The target was a bacterial type II toxin-antitoxin system RelE/ParE family toxin.

Target sequence: MAYKIEWDIRAYRELKEINNKDAVRILNAVNKLYKQPYVSGEPLEGKFKGKYRMRVGDYRVIYWVKEDEKTVYIISVGHRKDIYR

Starting nanobody, numbered sequentially along the chain: EVQLVESGGGLVEAGGSLRLSCVASGLTHLLLAMAWFRQVPGQEREFVSHIILKLGKTYYADSVKGRFTISRDNAKNAMYLQMNELKPDDTAVYYCAATFEIEDNMRLPENWDFWGQGTQVTVSS

Predicted structure:
Amino acid sequence: MAYKIEWDIRAYRELKEINNKDAVRILNAVNKLYKQPYVSGEPLEGKFKGKYRMRVGDYRVIYWVKEDEKTVYIISVGHRKDIYR
Amino acid sequence: EVQLVESGGGLVEAGGSLRLSCVASGLTHLLLAMAWFRQVPGQEREFVSHIILKLGKTYYADSVKGRFTISRDNAKNAMYLQMNELKPDDTAVYYCAATFEIEDNMRLPENWDFWGQGTQVTVSS
Repeated sequence: MAYKIEWDIRAYRELKEINNKDAVRILNAVNKLYKQPYVSGEPLEGKFKGKYRMRVGDYRVIYWVKEDEKTVYIISVGHRKDIYR
Repeated sequence: EVQLVESGGGLVEAGGSLRLSCVASGLTHLLLAMAWFRQVPGQEREFVSHIILKLGKTYYADSVKGRFTISRDNAKNAMYLQMNELKPDDTAVYYCAATFEIEDNMRLPENWDFWGQGTQVTVSS
């Protein structure tokens, strides 16, 4: 029913480097993944197959859903032009 | 759903110190911020301090800056308010509050989702 939300250490570091206003927007948006993580983001293809992306203003959150653990794992957070390479 | 339980209130002489605790239970992994408010009977709840949990960012009302310190213990799902140099004007019921969503003005009581039952702090002269 509800998902746990866990942050990879790299994603956590990336979040702390973002200005507070945008970091708060990202935190608010990530919290919404706890109910419907498959609907709230879009599935990725190619080399990111199996992962999801959520848009928050100019930022993107990459995550995967560990269904067997009922956990959304936040992999990375970054500006849209940086997160794609 | 989140439950908050305050403790640590009591009677203290002016100039003294108290440490308030707030322990959260329930869906605590979704909490983004926690706060202290206080209320004197017949008045609206007054903002005292808040903390953005994942960022560690703290905020204080002007009337308590330099005297009060908000902090948290990640392991215990607990938040604290260290209250030093207490004044009779600090006498109030202190409430813990928490939220799943951070708004632009967190000094407003209506922007907090969960509330404790309060703990009385009385500062005598």

All structures and binding changes described here were computed predictions, not experimental observations.

## Design 1

The starting nanobody, our first template, received two CDR1 mutations: L to F at position 30 and L to Q at position 32. L30 lay against target Y34, with a backbone hydrogen bond to N31, while L32 rested on the target's L27, N28 and N31.

This was a much poorer predicted binder, with no reliable placement on the target. Either the bulkier ring or the polar glutamine could have spoiled the fit.

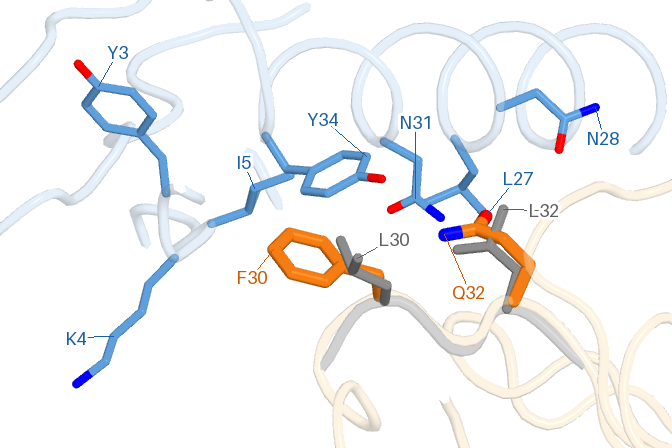
Mutations at 30 and 32, overlaid on the template's pose near target Y34, L27, N28 and N31, with old side chains gray, new ones orange and target residues blue. These views use one predicted model apiece and draw its polar contacts as dashes; the text goes by what most predictions agree on, which may be fewer bonds.

## Design 2

Next came K to H at position 57, in CDR2, and F to M at position 100, in CDR3. K57 only grazed target N20, and F100 bonded to target N31 through its backbone.

Predicted binding was essentially unchanged, so the template stayed. M100 kept the backbone bond, H57 packed against N20, and both H57 and binder Y59 hydrogen-bonded to it. Extra hydrogen bonds need not help, since polar groups must shed water to form them.

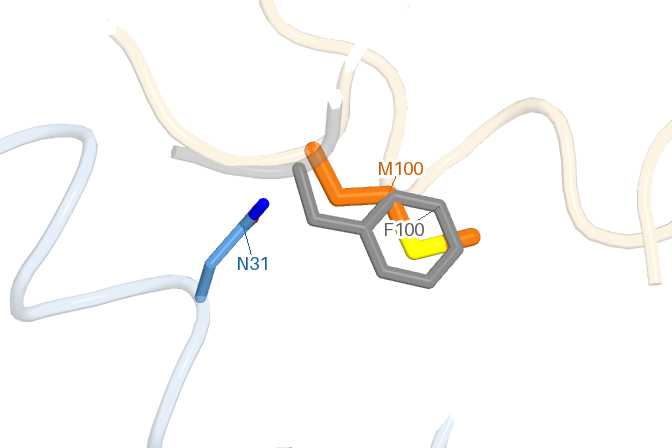
F to M at position 100, beside target N31.

## Design 3

F to L at position 100 altered only the residue whose backbone held target N31.

The design was a comparable predicted binder and was not kept. The bond survived, suggesting that this position contributed its main chain and had little need for a ring.

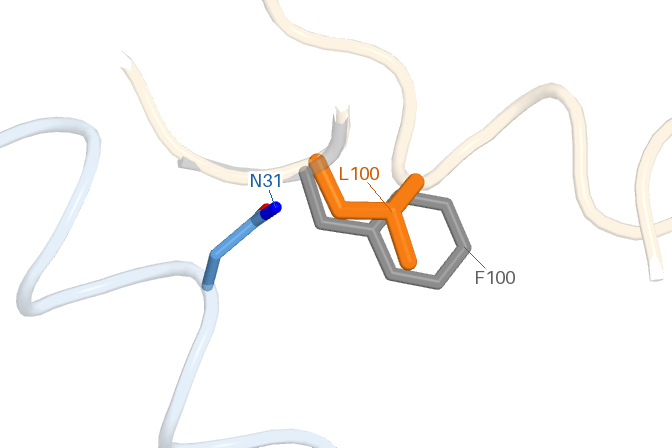
F to L at position 100, beside target N31.

## Design 4

H to S at position 29 replaced a CDR1 histidine that leaned on target K4.

Predicted binding hardly moved, and the template stood. Serine merely brushed target K4 and I5, so the histidine's packing was apparently dispensable.

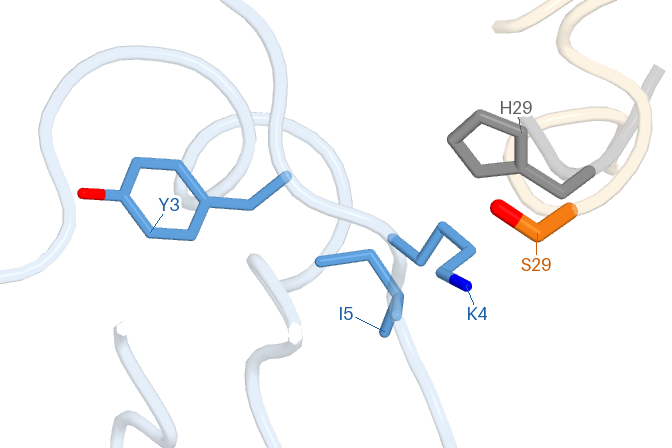
H to S at position 29, near target Y3, K4 and I5.

## Design 5

L to V at position 32 shortened the side chain resting on the target's helical L27, N28 and N31.

The result was a far poorer predicted binder, without a credible binding pose. Valine is still hydrophobic, but probably could not reach as far into the site.

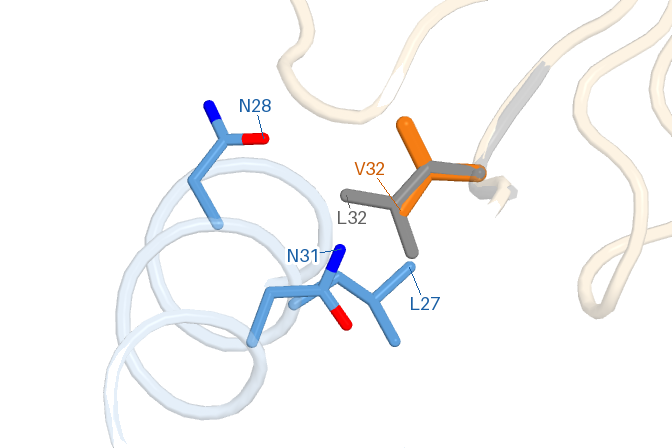
L to V at position 32, overlaid on the template's pose by target L27, N28 and N31.

## Design 6

L to M at position 32 put a longer, flexible chain in place of the leucine touching target L27, N28 and N31.

It was a much poorer predicted binder, and its placement was uncertain. Reach and hydrophobicity seemed insufficient without leucine's forked shape.

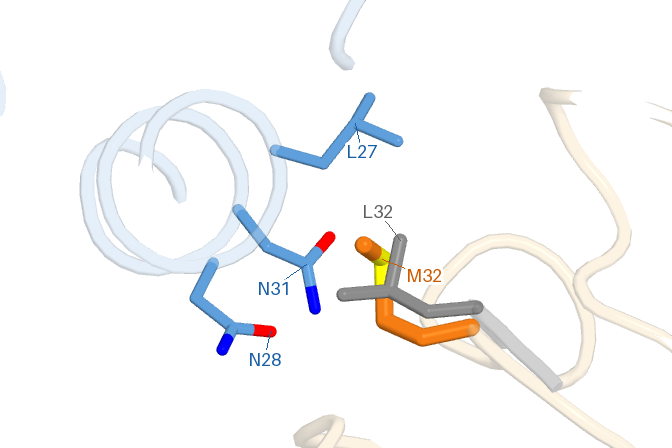
L to M at position 32, with target L27, N28 and N31.

## Design 7

L to R at position 30 introduced a charge where leucine met target Y34 and bonded to N31.

This gave a poorer predicted binder. Arginine preserved both interactions, and binder Y59 gained a hydrogen bond to target N20, so the contacts did not explain the decline. Partly burying a charge may have been costly.

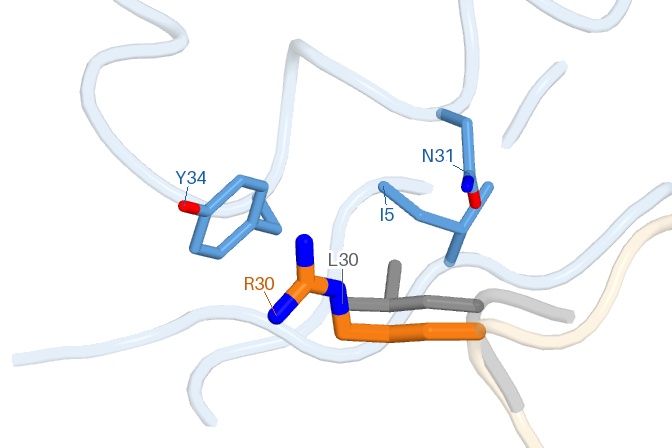
L to R at position 30, near target I5, N31 and Y34.

## Design 8

L to I at position 32 was paired with L to Y at position 55. L32 sat on target L27, N28 and N31, while L55, in CDR2, covered the target's hydrophobic L15, A23 and L27.

The pair made a far poorer predicted binder with no dependable pose. Isoleucine's different branching, tyrosine's bulk, or both could have been responsible.

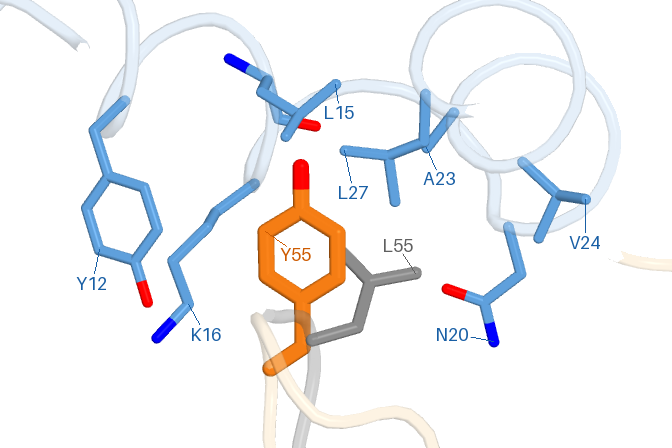
L to Y at position 55, overlaid on the template's pose near target L15, A23 and L27.

## Design 9

H to S at position 29 was combined with K to I at position 57. The histidine had rested on target K4, and the lysine had skimmed N20.

This was a better predicted binder and became the template. S29 hydrogen-bonded to the backbone of target I5, and I57 packed against N20. Serine alone had made little difference, which pointed to the compact, uncharged isoleucine or to the combination.

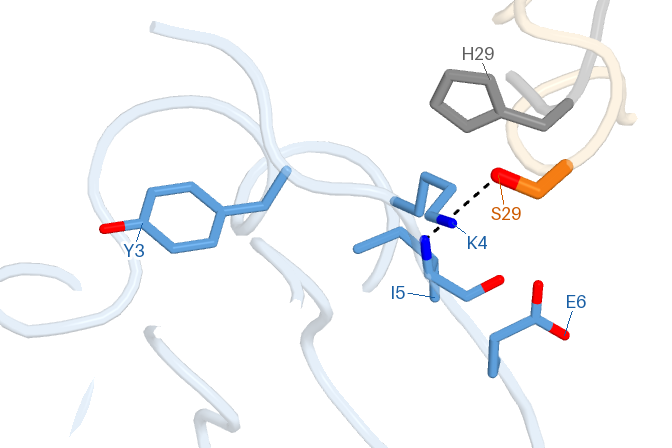
H to S at position 29, alongside target Y3, K4, I5 and E6.

## Design 10

The new template received L to V at position 32 and E to Q at position 101. L32 contacted target L27, N28 and N31, whereas E101 scarcely reached N28.

A much poorer predicted binder emerged. V32 kept just a faint contact with N31, Q101 grazed target N28 and K32, and S29 lost its hydrogen bond. Given design 5, valine was the likelier cause.

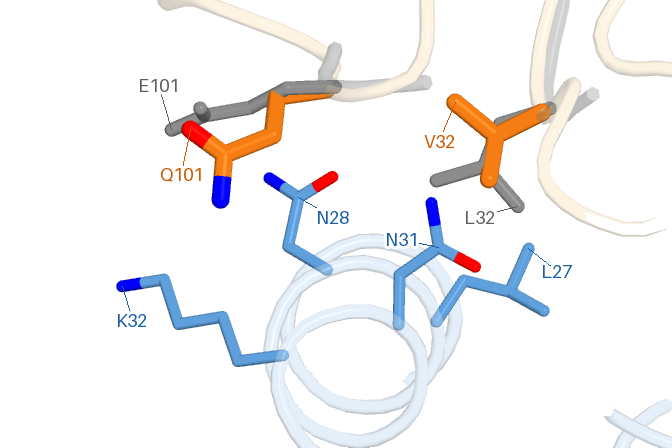
Mutations at 32 and 101, near target L27, N28, N31 and K32.

## Design 11

L to Q at position 55 made the side chain covering target L15, A23 and L27 polar.

The design was a far poorer predicted binder and could not be placed with confidence. That oily patch presumably offered an amide no compensation for leaving water.

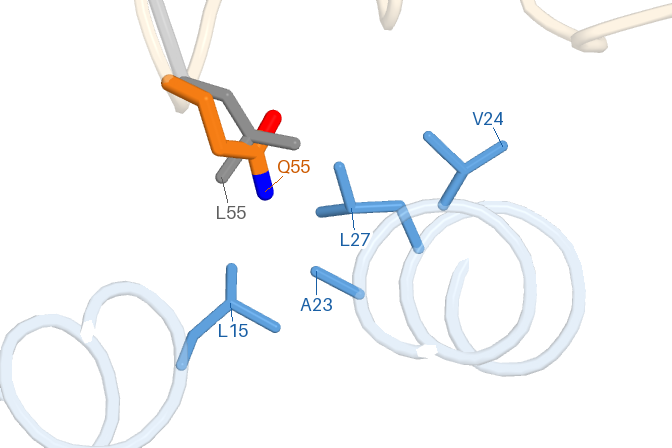
L to Q at position 55, overlaid on the template's pose by target L15, A23, V24 and L27.

## Design 12

Here we had L to I at position 27 and L to F at position 55. The binder's L27 made no lasting contact, while L55 lay on target L15, A23 and L27.

This was a much poorer predicted binder. I27 stayed clear, F55 added target K16 to the original contacts, and S29 lost its hydrogen bond. The ring may have been too large to sit properly, though it was not tested alone.

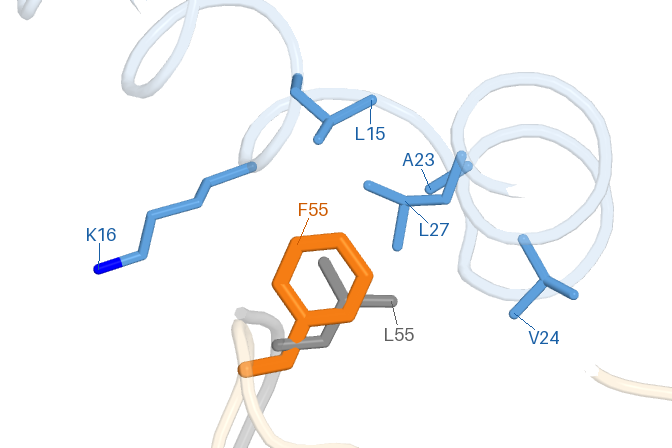
L to F at position 55, among target L15, K16, A23, V24 and L27.

## Design 13

L to M at position 27 accompanied I to V at position 102. Binder L27 had no regular partner, while I102 packed on target V24 and made a backbone hydrogen bond to N28.

It was a similar predicted binder, leaving the template in place. M27 brushed target A2, and binder L30 lost a contact with target I5. V102 retained both interactions, so a slightly smaller hydrophobe seemed adequate.

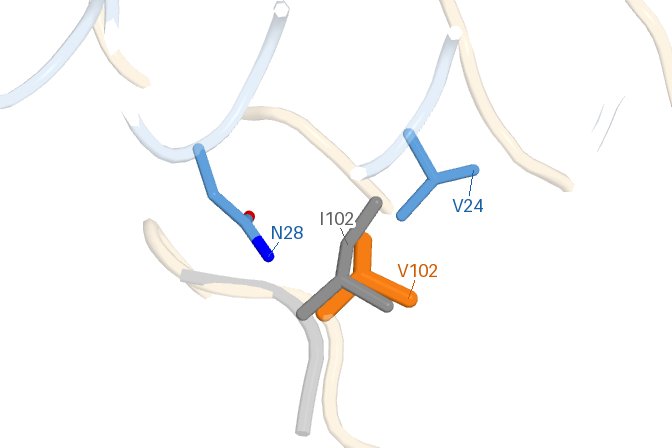
I to V at position 102, beside target V24 and N28.

## Design 14

L to D at position 30 was joined by L to F at position 55. In this template, L30 touched target I5 and Y34 and bonded to N31, while L55 covered target L15, A23 and L27.

The outcome was a far poorer predicted binder lacking a trustworthy pose. A carboxylate against hydrophobic neighbours and an oversized ring were both plausible culprits.

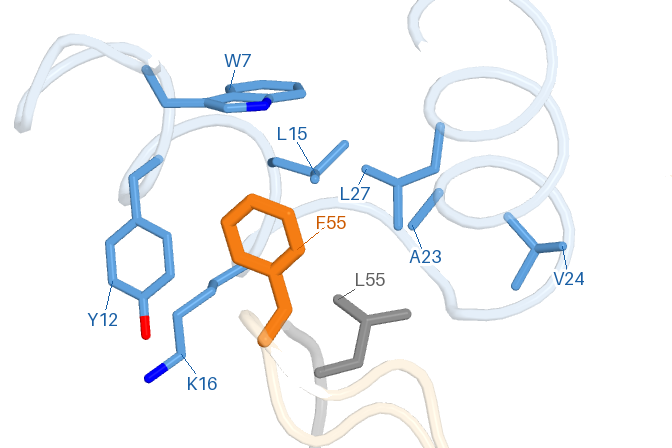
L to F at position 55, with target residues including L15, A23 and L27.

## Design 15

Two CDR2 mutations followed: K to M at position 54 and I to L at position 57. K54 lay against target W7, Y12 and L27, with a backbone hydrogen bond to Y12, and I57 met target N20.

Together they gave a better predicted binder, which took over as template. The contact partners were unchanged. Methionine may have offered lysine's reach without a charge in hydrophobic surroundings, but neither mutation was isolated.

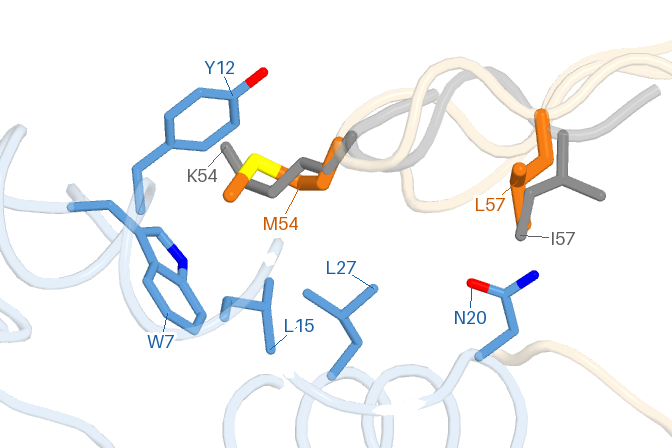
Mutations at 54 and 57, near target W7, Y12, L15, N20 and L27.

## Design 16

S to Y at position 29 came with I to W at position 102. In this template's model, S29 only lightly touched target K4 and I5, while I102 rested on V24 and bonded to N28.

This was a much poorer predicted binder. Y29 packed on K4, and W102 kept its interactions while also packing on N28, but binder L32 lost its packing against target N31. One or both rings may have shifted the nanobody.

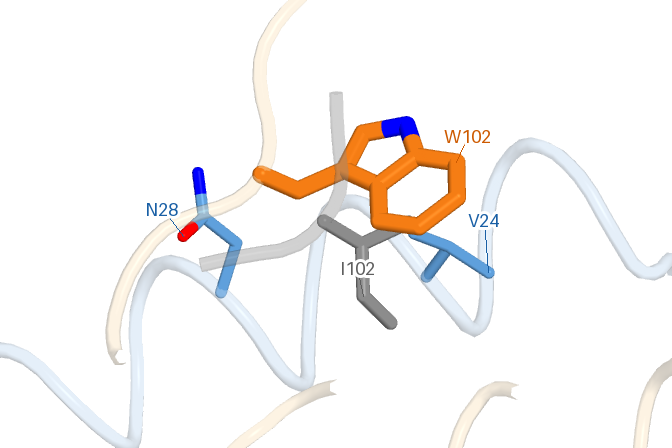
I to W at position 102, beside target V24 and N28.

## Design 17

L to A at position 32 trimmed the side chain on target L27, N28 and N31 to a methyl group.

A far poorer predicted binder resulted. A32 hardly reached N31, and binder M54 lost its backbone bond to target Y12. A new salt bridge from binder E101 to target K32 apparently could not make up for the missing packing.

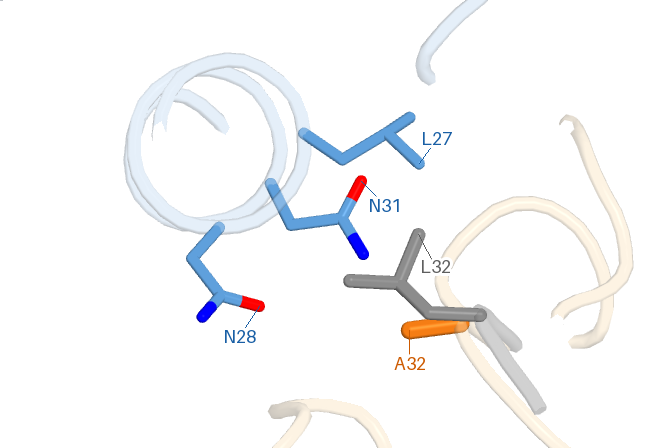
L to A at position 32, facing target L27, N28 and N31.

## Design 18

The mutations were L to S at position 30 and I to S at position 102. These residues packed on target Y34 and V24 and made backbone bonds to N31 and N28, respectively.

The design was a poorer predicted binder. Both bonds persisted, but both packing contacts vanished, as did L32's packing on target N31 and M54's bond to target Y12. Binder S29, I52 and M54 gained contacts with target Y3, V24 and L15, respectively, which seemingly did not offset the losses.

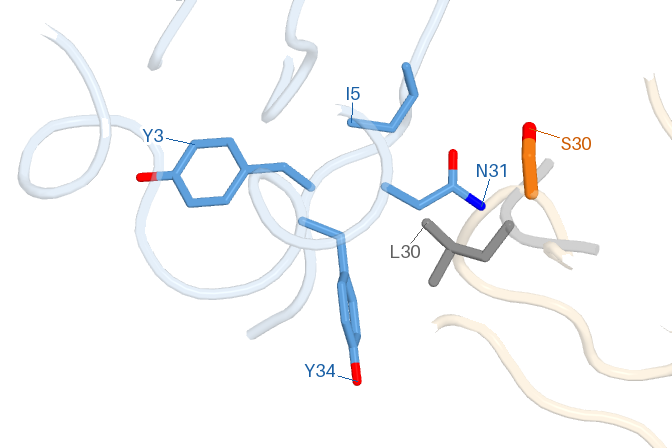
L to S at position 30, near target Y3, I5, N31 and Y34.

## Design 19

L to I at position 31 changed a CDR1 residue that had no persistent contact with the target.

This was a better predicted binder and was kept. I31 made no steady contact either, although binder M54 now reached target L15. Isoleucine may have helped shape the loop between L30 and L32, but the contacts did not settle the reason.

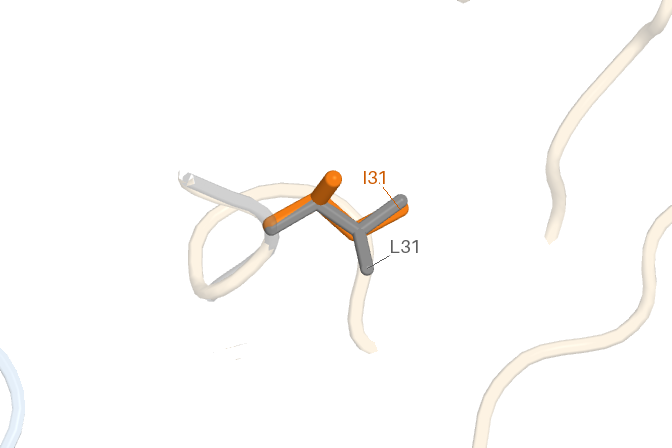
L to I at position 31, with no target residue near enough to be drawn.

## What the predictions favored

Design 19 was the best overall, a far better predicted binder than the start, with a confidently modelled interface. It carried S29, I31, M54 and L57.

Final sequence: EVQLVESGGGLVEAGGSLRLSCVASGLTSLILAMAWFRQVPGQEREFVSHIILMLGLTYYADSVKGRFTISRDNAKNAMYLQMNELKPDDTAVYYCAATFEIEDNMRLPENWDFWGQGTQVTVSS

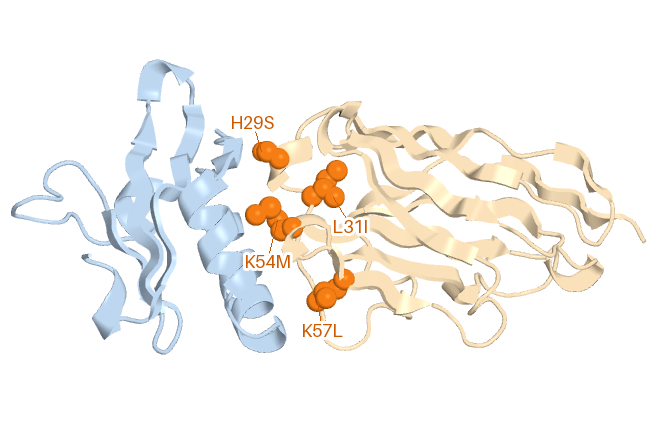
The final complex, with the target pale blue, the binder pale orange and the side chains that differ from the start as orange spheres.

Above all, the predictions favored leucine at binder position 32, on target L27, N28 and N31, and at 55, on target L15, A23 and L27. Every design replacing either was a much poorer predicted binder, even with another hydrophobe.

Around them, the predictions favored leucine at 30 against target I5 and Y34, and a modest hydrophobe at 102 against target V24. Methionine at 54, over target W7, Y12, L15 and L27, was favored together with leucine at 57 on target N20. Isoleucine was preferred at 31, while serine sufficed at 29. Backbone bonds from 30 and 100 to target N31, and from 102 to target N28, survived several substitutions.

The things to avoid were charged or polar side chains on the hydrophobic patches, shortening the key leucines and, less certainly, large rings in place of aliphatic residues. Predicted binding appeared to depend more on well-fitted hydrophobic side chains than on additional contacts.